Substitutions in a minibinder directed at an NlpC/P60 domain-containing protein

The starting design was a 93-residue minibinder that laid two helices across strands and loops of its target, an NlpC/P60 domain-containing protein from a Planctomycetales bacterium. All structures and effects on binding described here came from computation, not experiment.

Target sequence (possibly a single domain of the protein): MDCVKETIETRYCRLNGPPGFGDLVLFCEPHGEVFHSAIYIADNVVFTKNGSTMLRPWMFMRLPEMADFYPRTRPIEVRFYRRY

Starting design: MSEEEKEEIQKQTIKGLQLVLEAAQSHLKNVRKSKNPKEKKKYIKKGKNLLKAAKAFLKKVFKEIDEEDVKYKEKLNELKKKLKKLIKDFKKI

Modelled complex:
């Protein structure tokens, strides 16, 4: 069972416009599988667990920096969600 | 945890806090320059949200700090001072 996907579908509304403070940011593959998440703060600054280290510490990053962790040949879709 | 991993985490922590504080400072400048009350309110809100997030994160970092990492602690204290000044400045406006 995909508990992350089910939680998003039941508790969150996908945004068509820009995100705001506290919104969920998901990095998705073209077929919709989620592989990274963050909390939006402001100005494309997000708070996220960095997957580049084994400890995966929380840190602030800009969204383009997160995208740079992945091969440029992989298409990445960024989606925004807000809790009902 | 290896020393290299610890140093990388510390480096990214400092970088992230600097990023947030720089963004908040930019909004403070925009508030001071703006003649539009609606835009001023937007800049104030964004700046306060950035500082709120930075404050919460910095508090967690200090709770988990290795007191023997003197240079790291010194850099965090510099950022803490900048954070406190920015919070105070946003309250004045």
């Amino acid at each position: 069972m995909d508990c992350v996907k089910e939680t998003i579908e039941t508790r969150y509304c996908r945004l068509n416009g820009p995100p705001g403070f506290g919104d969920l940011v998901l990095f998705c593959e073209p077929h919709g599988e989620v592989f990274h998440s963050a909390i939006y703060i402001a100005d494309n600054v997000v708070f996220t667990k960095n997957g580049s280290t084994m400890l995966r510490p929380w840190m602030f990053m800009r969204l383009p920096e997160m995208a740079d962790f992945y091969p440029r040949t992989r298409p990445i879709e960024v989606r925004f969600y807000r809790r009902y | 945890m290896s020393e290299e991993e610890k140093e990388e985490i510390q480096k990214q922590t400092i970088k992230g806090l600097q990023l947030v504080l720089e963004a908040a400072q930019s909004h403070l400048k925009n508030v001071r320059k703006s003649k539009n009350p609606k835009e001023k309110k937007k800049y104030i809100k964004k700046g306060k949200n950035l500082l709120k997030a930075a404050k919460a994160f910095l508090k967690k970092v200090f709770k988990e700090i290795d007191e023997e990492d003197v240079k790291y602690k010194e850099k965090l204290n510099e950022l803490k001072k900048k954070l406190k000044k920015l919070i105070k400045d946003f309250k004045k406006i």

Binder M1, in a loop, touched target L55. Along helix 1, I9 met target L55 and P57, Q12 met target M59, L19 lay against target M61 and R62, V20 rested on target F60, and H27 reached target D43. On helix 2, K46 touched target A42 and N49 target F21. The same helix covered a hydrophobic stretch of the strands, with L50 on target I41, A42 and V45, A53 on target I41 and F60, and F57 on target F47, W58 and F60. Every substitution was made in the binder, on the best design so far, termed the current lead.

Trial 1. I9V and A23T were made in helix 1, where I9 touched target L55 and P57 and A23 only grazed target D43 and R62. Under these substitutions, predicted affinity went up. V9 kept both loop contacts, while T23 settled against target D43 and hydrogen-bonded to target R62. Binder K52 also gained contact with target F21. The threonine hydroxyl plausibly suited this charged patch, although neither substitution was tested alone. Both were carried forward.

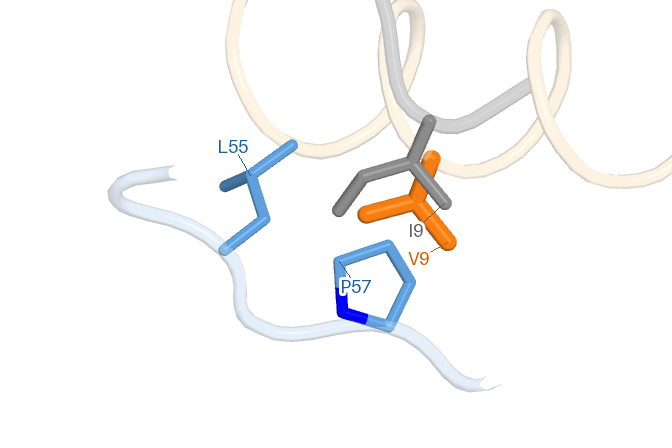
I9V beside target L55 and P57, with the old side chain in gray, the new one in orange and target residues in blue. These views use one predicted model apiece and draw its polar contacts as dashes; only those that persist from model to model count as bonds in the text.

Trial 2. L17K replaced a helix 1 leucine that brushed target F60, and F57G removed the ring lying against target F47, W58 and F60. Much weaker binding was computed for the pair, and the current lead was kept. K17 remained at the margin of target F60, and G57 had no lasting contact. Uncovering the aromatic cluster was the likely cost, perhaps compounded by the tendency of glycine to loosen a helix.

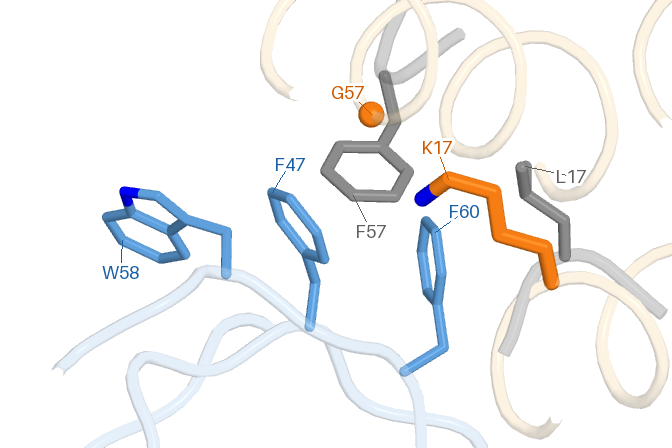
F57G and L17K with target F47, W58 and F60.

Trial 3. L17M and F57M placed methionine at the same sites, one at the edge of target F60 and the other on the aromatic cluster. Recognition of the target was predicted to deteriorate, and neither was adopted. M17 now rested on target F60, and M57 reached target F47, W58, M59 and F60, so lost contacts did not explain the result. A flexible chain may have fitted the cluster less well than a flat, rigid ring.

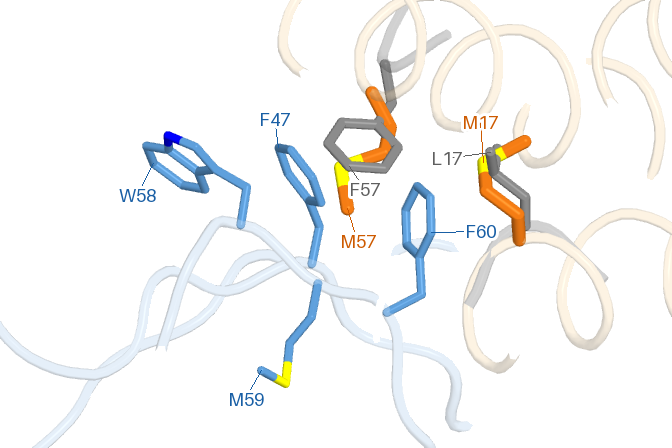
F57M and L17M with target F47, W58, M59 and F60.

Trial 4. K46R, L50R and F57L were combined in helix 2. In the current lead, K46 touched target A42 and formed a salt bridge with target D43, L50 covered target I41, A42 and V45, and F57 met the aromatic cluster. The complex was expected to form far less readily, and the set was discarded. The binder could not be placed reliably, leaving its new contacts unknown. Forcing the charge of R50 onto a hydrophobic patch was one plausible cause.

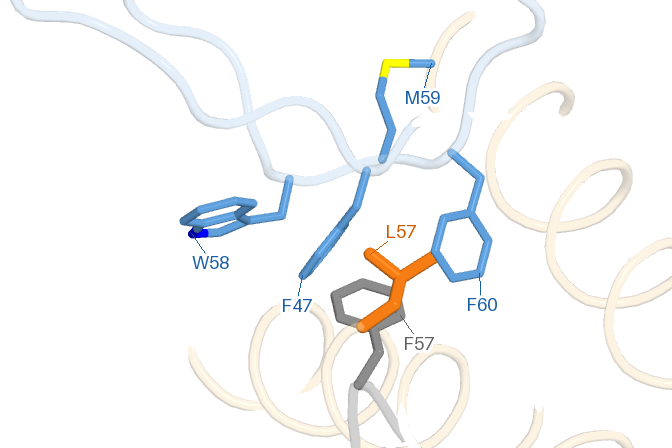
F57L with target F47, W58, M59 and F60.

Trial 5. E5Y altered a helix 1 residue touching target L55, and A53I enlarged the alanine facing target I41 and F60. Under this pair, modelled affinity fell sharply, and the current lead stood. Y5 still met target L55, while I53 kept its partners and added target F21. The contacts alone gave no explanation, but a bulky, branched residue at position 53 may have held helix 2 away from the strands.

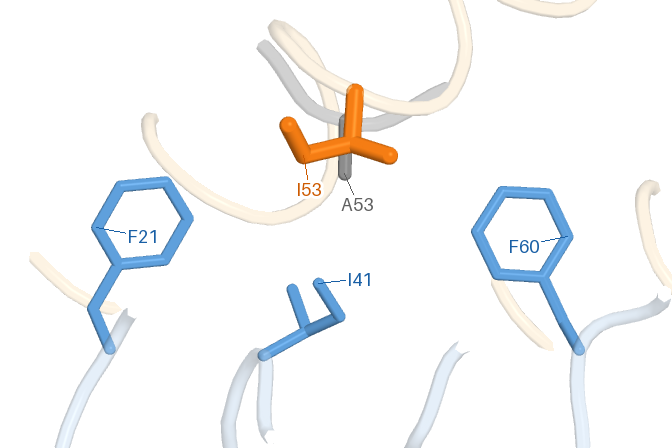
A53I with target F21, I41 and F60.

Trial 6. L50Y and A53L enlarged neighbouring helix 2 residues that together covered target I41, A42, V45 and F60. The computed result was much weaker binding, and neither was retained. No dependable arrangement of the complex emerged. Crowding seemed a reasonable inference, since both side chains grew on a face already in contact with the target.

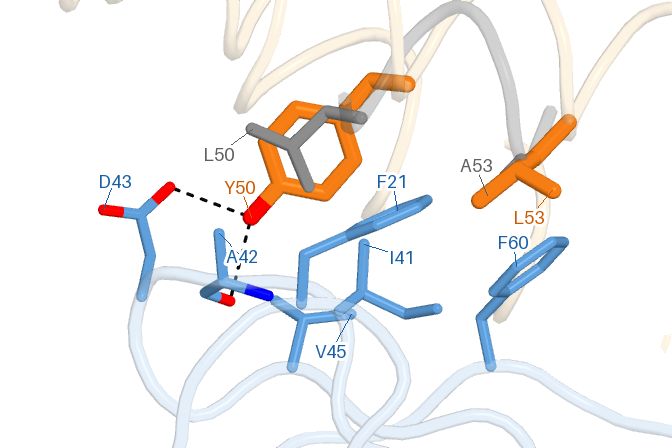
L50Y and A53L with target F21, I41, A42, D43, V45 and F60.

Trial 7. E5S shortened the residue touching target L55, and K60H changed a helix 2 lysine that had no stable partner on the target. Recognition was predicted to worsen, so the current lead was unchanged. Neither S5 nor H60 held a contact, although binder E4 gained a salt bridge with target R56. Losing the contact with target L55 may have outweighed that new pairing.

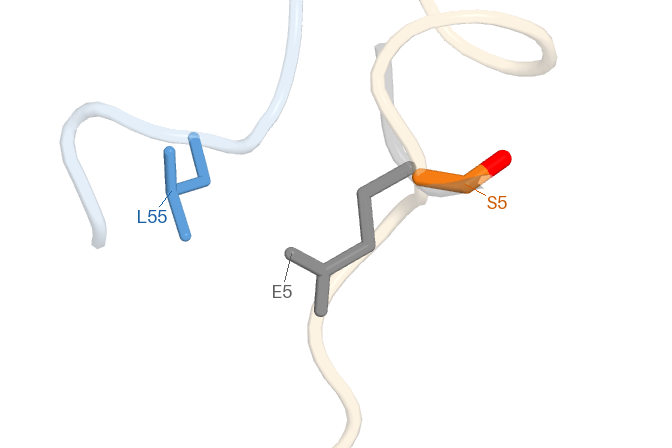
E5S with target L55.

Trial 8. N49H changed the residue beside target F21, and F57H changed the ring on target F47, W58 and F60. With both in place, the complex was expected to form more readily, and this variant became the current lead. Each histidine kept the partners of its predecessor, and binder L17 came to rest on target F60. Imidazole rings can lie favorably against aromatic side chains, but the largely unchanged contacts left the source of the gain uncertain.

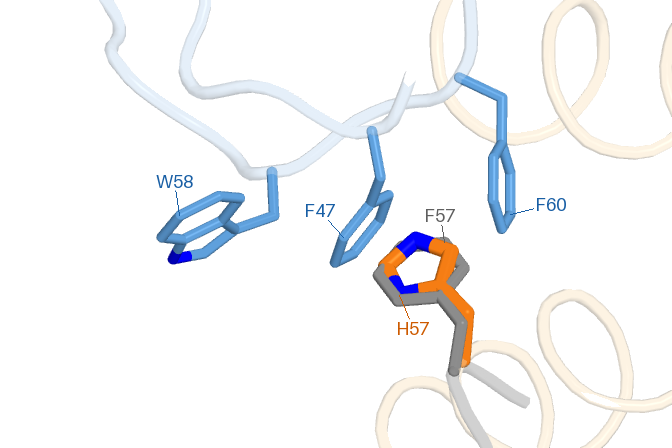
F57H with target F47, W58 and F60.

Trial 9. Q12H, L19M and L50F were made together. Q12 had touched target M59, L19 target V45, M61 and R62, and L50 target I41, A42 and V45. Predicted affinity went down steeply, and the set was dropped. H12 stayed on target M59, M19 exchanged target R62 for F60, and F50 extended to target D43. Binder K46 also leaned onto that aspartate, while binder T23 and H27 ceased to lie against it. The larger ring at position 50 may have disturbed this polar region.

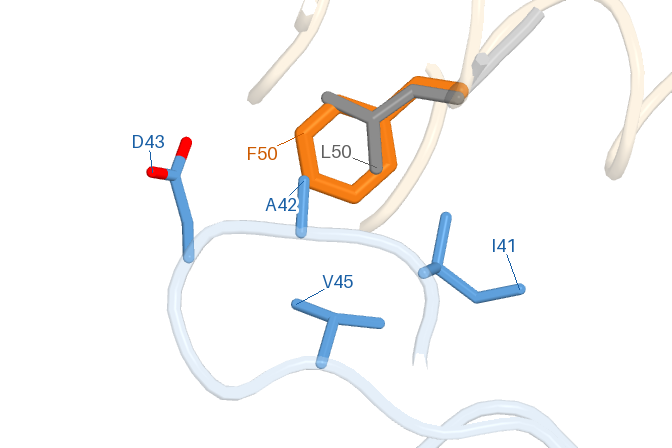
L50F with target I41, A42, D43 and V45.

Trial 10. V20M lengthened a residue resting on target F60, and A54G trimmed a helix 2 residue that only skimmed it. Weaker binding was computed, and the current lead remained. M20 and G54 kept much the same relation to that ring, and binder T23 gained target V45. However, target D43 lost its hydrogen bond from binder H27 and its salt bridge with binder K46, which probably contributed to the decline.

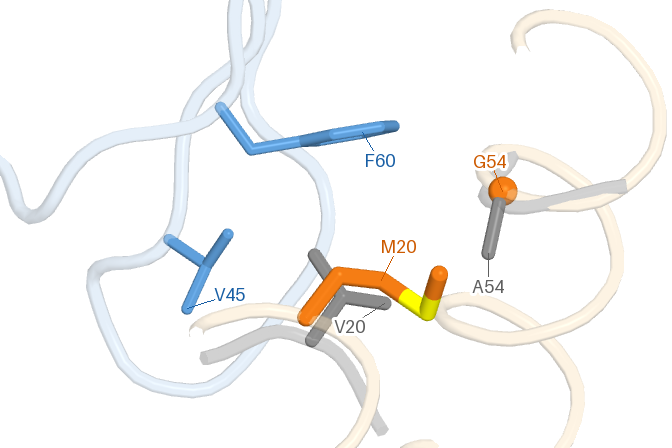
V20M and A54G with target V45 and F60.

Trial 11. L17I reshaped a residue lying on target F60, and A53G removed the methyl group facing target I41 and F60. Recognition was predicted to deteriorate greatly, and both were set aside. I17 still met target F60, whereas G53 lost target I41 and scarcely reached target F60. Together with trials 5 and 6, this suggested a space sized for alanine, although position 53 was never varied alone.

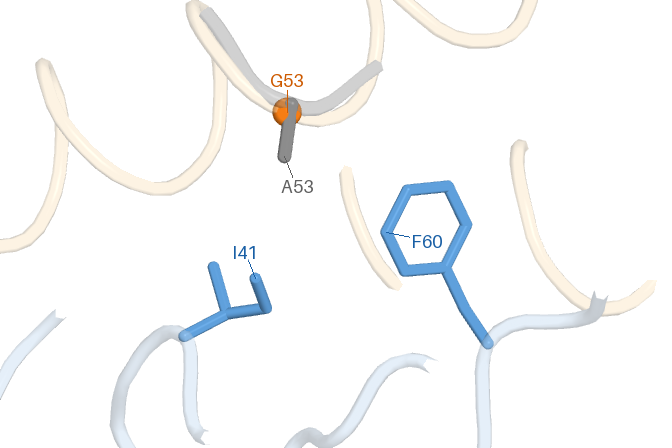
A53G with target I41 and F60.

Trial 12. Q12M, H27N and K60R were introduced. Q12 had touched target M59, H27 had lain against target D43 and hydrogen-bonded to it, and K60 had grazed target W58. The complex was expected to form more readily, and all three entered the current lead. M12 met target M59, N27 kept the hydrogen bond, and R60 lightly brushed target F47. Binder T23 gained target V45, and binder K46 settled against target D43. A more hydrophobic partner for target M59 and a closer fit around the aspartate could each have helped.

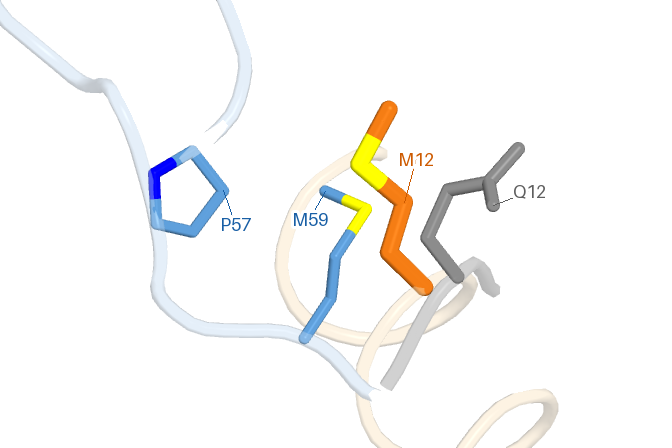
Q12M with target P57 and M59.

Trial 13. M12G, K46R and L50F were combined. M12 had rested on target M59, K46 on target A42 and D43, and L50 on target I41, A42 and V45. Under these substitutions, predicted affinity dropped markedly, and none was kept. G12 hardly reached target M59, R46 lacked the salt bridge to target D43, and F50 again spread onto that aspartate. Binder T23 lost target V45 and its hydrogen bond to target R62. These losses apparently outweighed a new salt bridge between binder E8 and target R56.

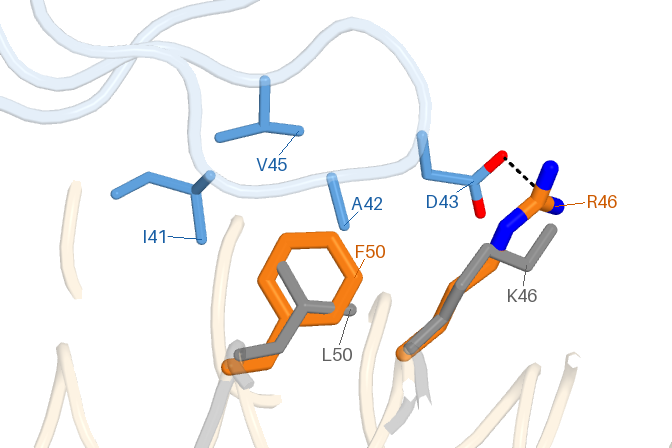
L50F and K46R with target I41, A42, D43 and V45.

Trial 14. N27H restored histidine at the position hydrogen-bonded to target D43, and R60F replaced the arginine skimming target F47. Binding was computed to be weaker, and the current lead was retained. H27 kept the hydrogen bond and lay against the aspartate, while the binder's new F60 found no steady partner. The close contacts gained by binder T23 and K46 in trial 12 disappeared. The bulkier histidine may have hindered them, or the phenylalanine may have been poorly placed.

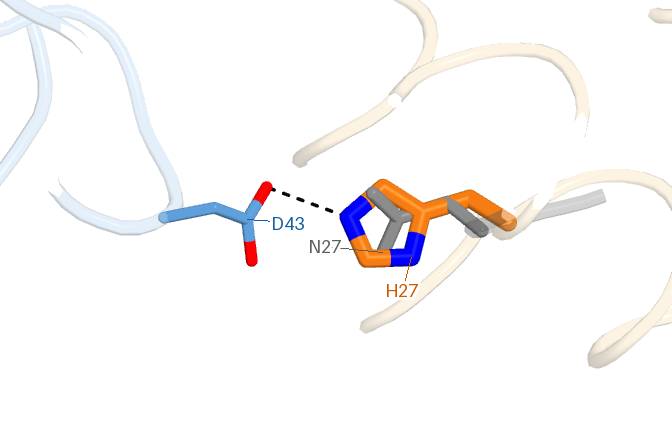
N27H with target D43.

Trial 15. V9I restored isoleucine beside target P57, and T23V replaced the threonine that touched target D43 and V45 and hydrogen-bonded to target R62. Recognition was predicted to continue essentially unaltered, and the current lead stayed. I9 and V23 kept their nonpolar contacts, but the bond to target R62 vanished, while binder H57 gained one to the backbone of target W58. The threonine's hydrogen bond was therefore probably either dispensable or compensated.

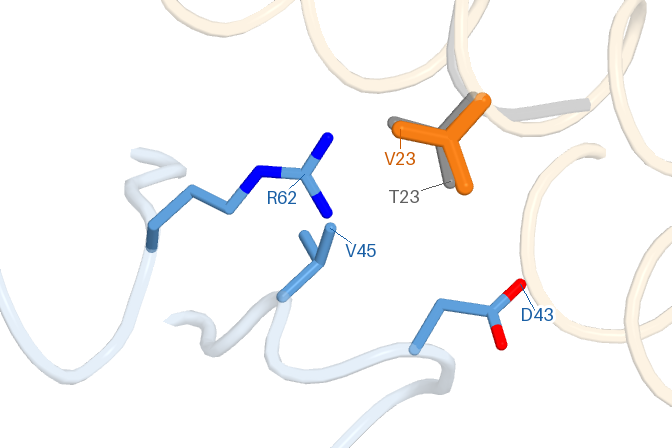
T23V with target D43, V45 and R62.

Trial 16. H49N and H57F reversed the substitutions of trial 8, at the residues facing target F21 and the aromatic cluster. The complex was expected to form about as readily, and the histidines were retained. N49 and F57 met the same partners, while binder M1 lost target L55. The contacts did not explain why the earlier advantage was no longer evident; it may have depended on the surrounding sequence.

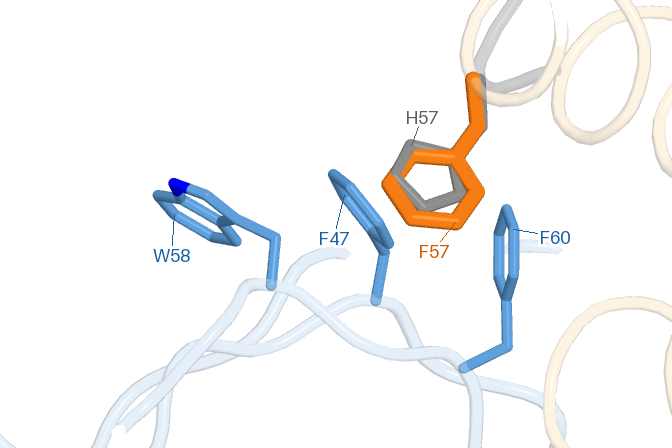
H57F with target F47, W58 and F60.

Trial 17. E5F, G16P and H49Y were made together. E5 had only brushed target L55, G16 in helix 1 had grazed target F60, and H49 had rested on target F21. Under this set, predicted affinity went down substantially, and it was not adopted. F5 met target L55, P16 met target M59 and F60, and Y49 kept target F21. Elsewhere, binder M1, V9 and T23 lost target L55, P57 and V45, respectively. Proline lacks the backbone hydrogen-bond donor a helix needs and may have bent helix 1.

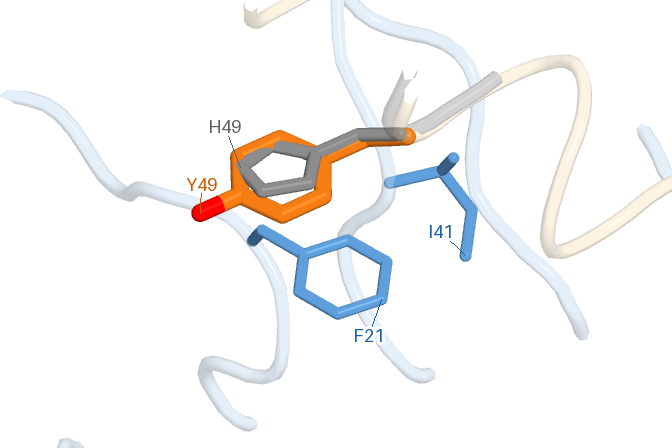
H49Y with target F21 and I41.

The best design overall was that of trial 12, which carried I9V, Q12M, A23T, H27N, N49H, F57H and K60R. Its interface was modelled with confidence, and it was predicted to bind far better than the starting design.

Final design: MSEEEKEEVQKMTIKGLQLVLETAQSNLKNVRKSKNPKEKKKYIKKGKHLLKAAKAHLKRVFKEIDEEDVKYKEKLNELKKKLKKLIKDFKKI

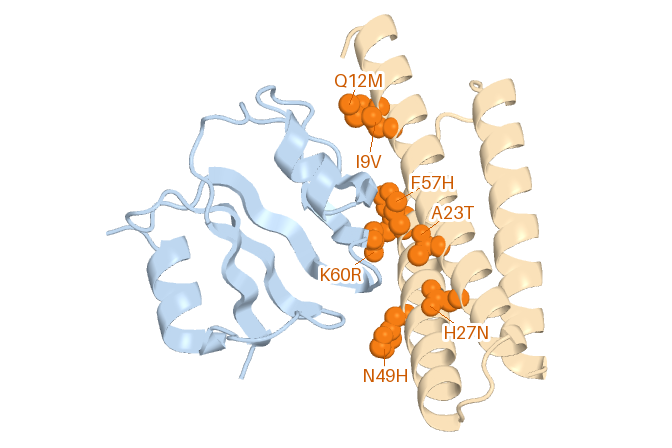
The whole final complex, with the target in pale blue, the binder in pale orange and side chains that differ from the start as orange spheres.

Because substitutions always came in groups, preferences at single positions remained inferences. The predictions favored a closely fitted hydrophobic core on the target's strands: binder L50 on target I41, A42 and V45, the small A53 against target I41 and F60, and V20 on target F60. At binder position 57 they favored a flat ring, histidine or phenylalanine, against target F47, W58 and F60. Around target D43, the preferred arrangement was a salt bridge from binder K46, a hydrogen bond from a compact N27, and a small branched residue, threonine or valine, at position 23. Methionine at binder position 12 suited target M59, while position 9 accepted valine or isoleucine and position 49 histidine or asparagine. The predictions disfavored designs with arginine or an aromatic ring at binder position 50, a residue larger or smaller than alanine at 53, glycine in place of a contacting side chain, or proline within helix 1.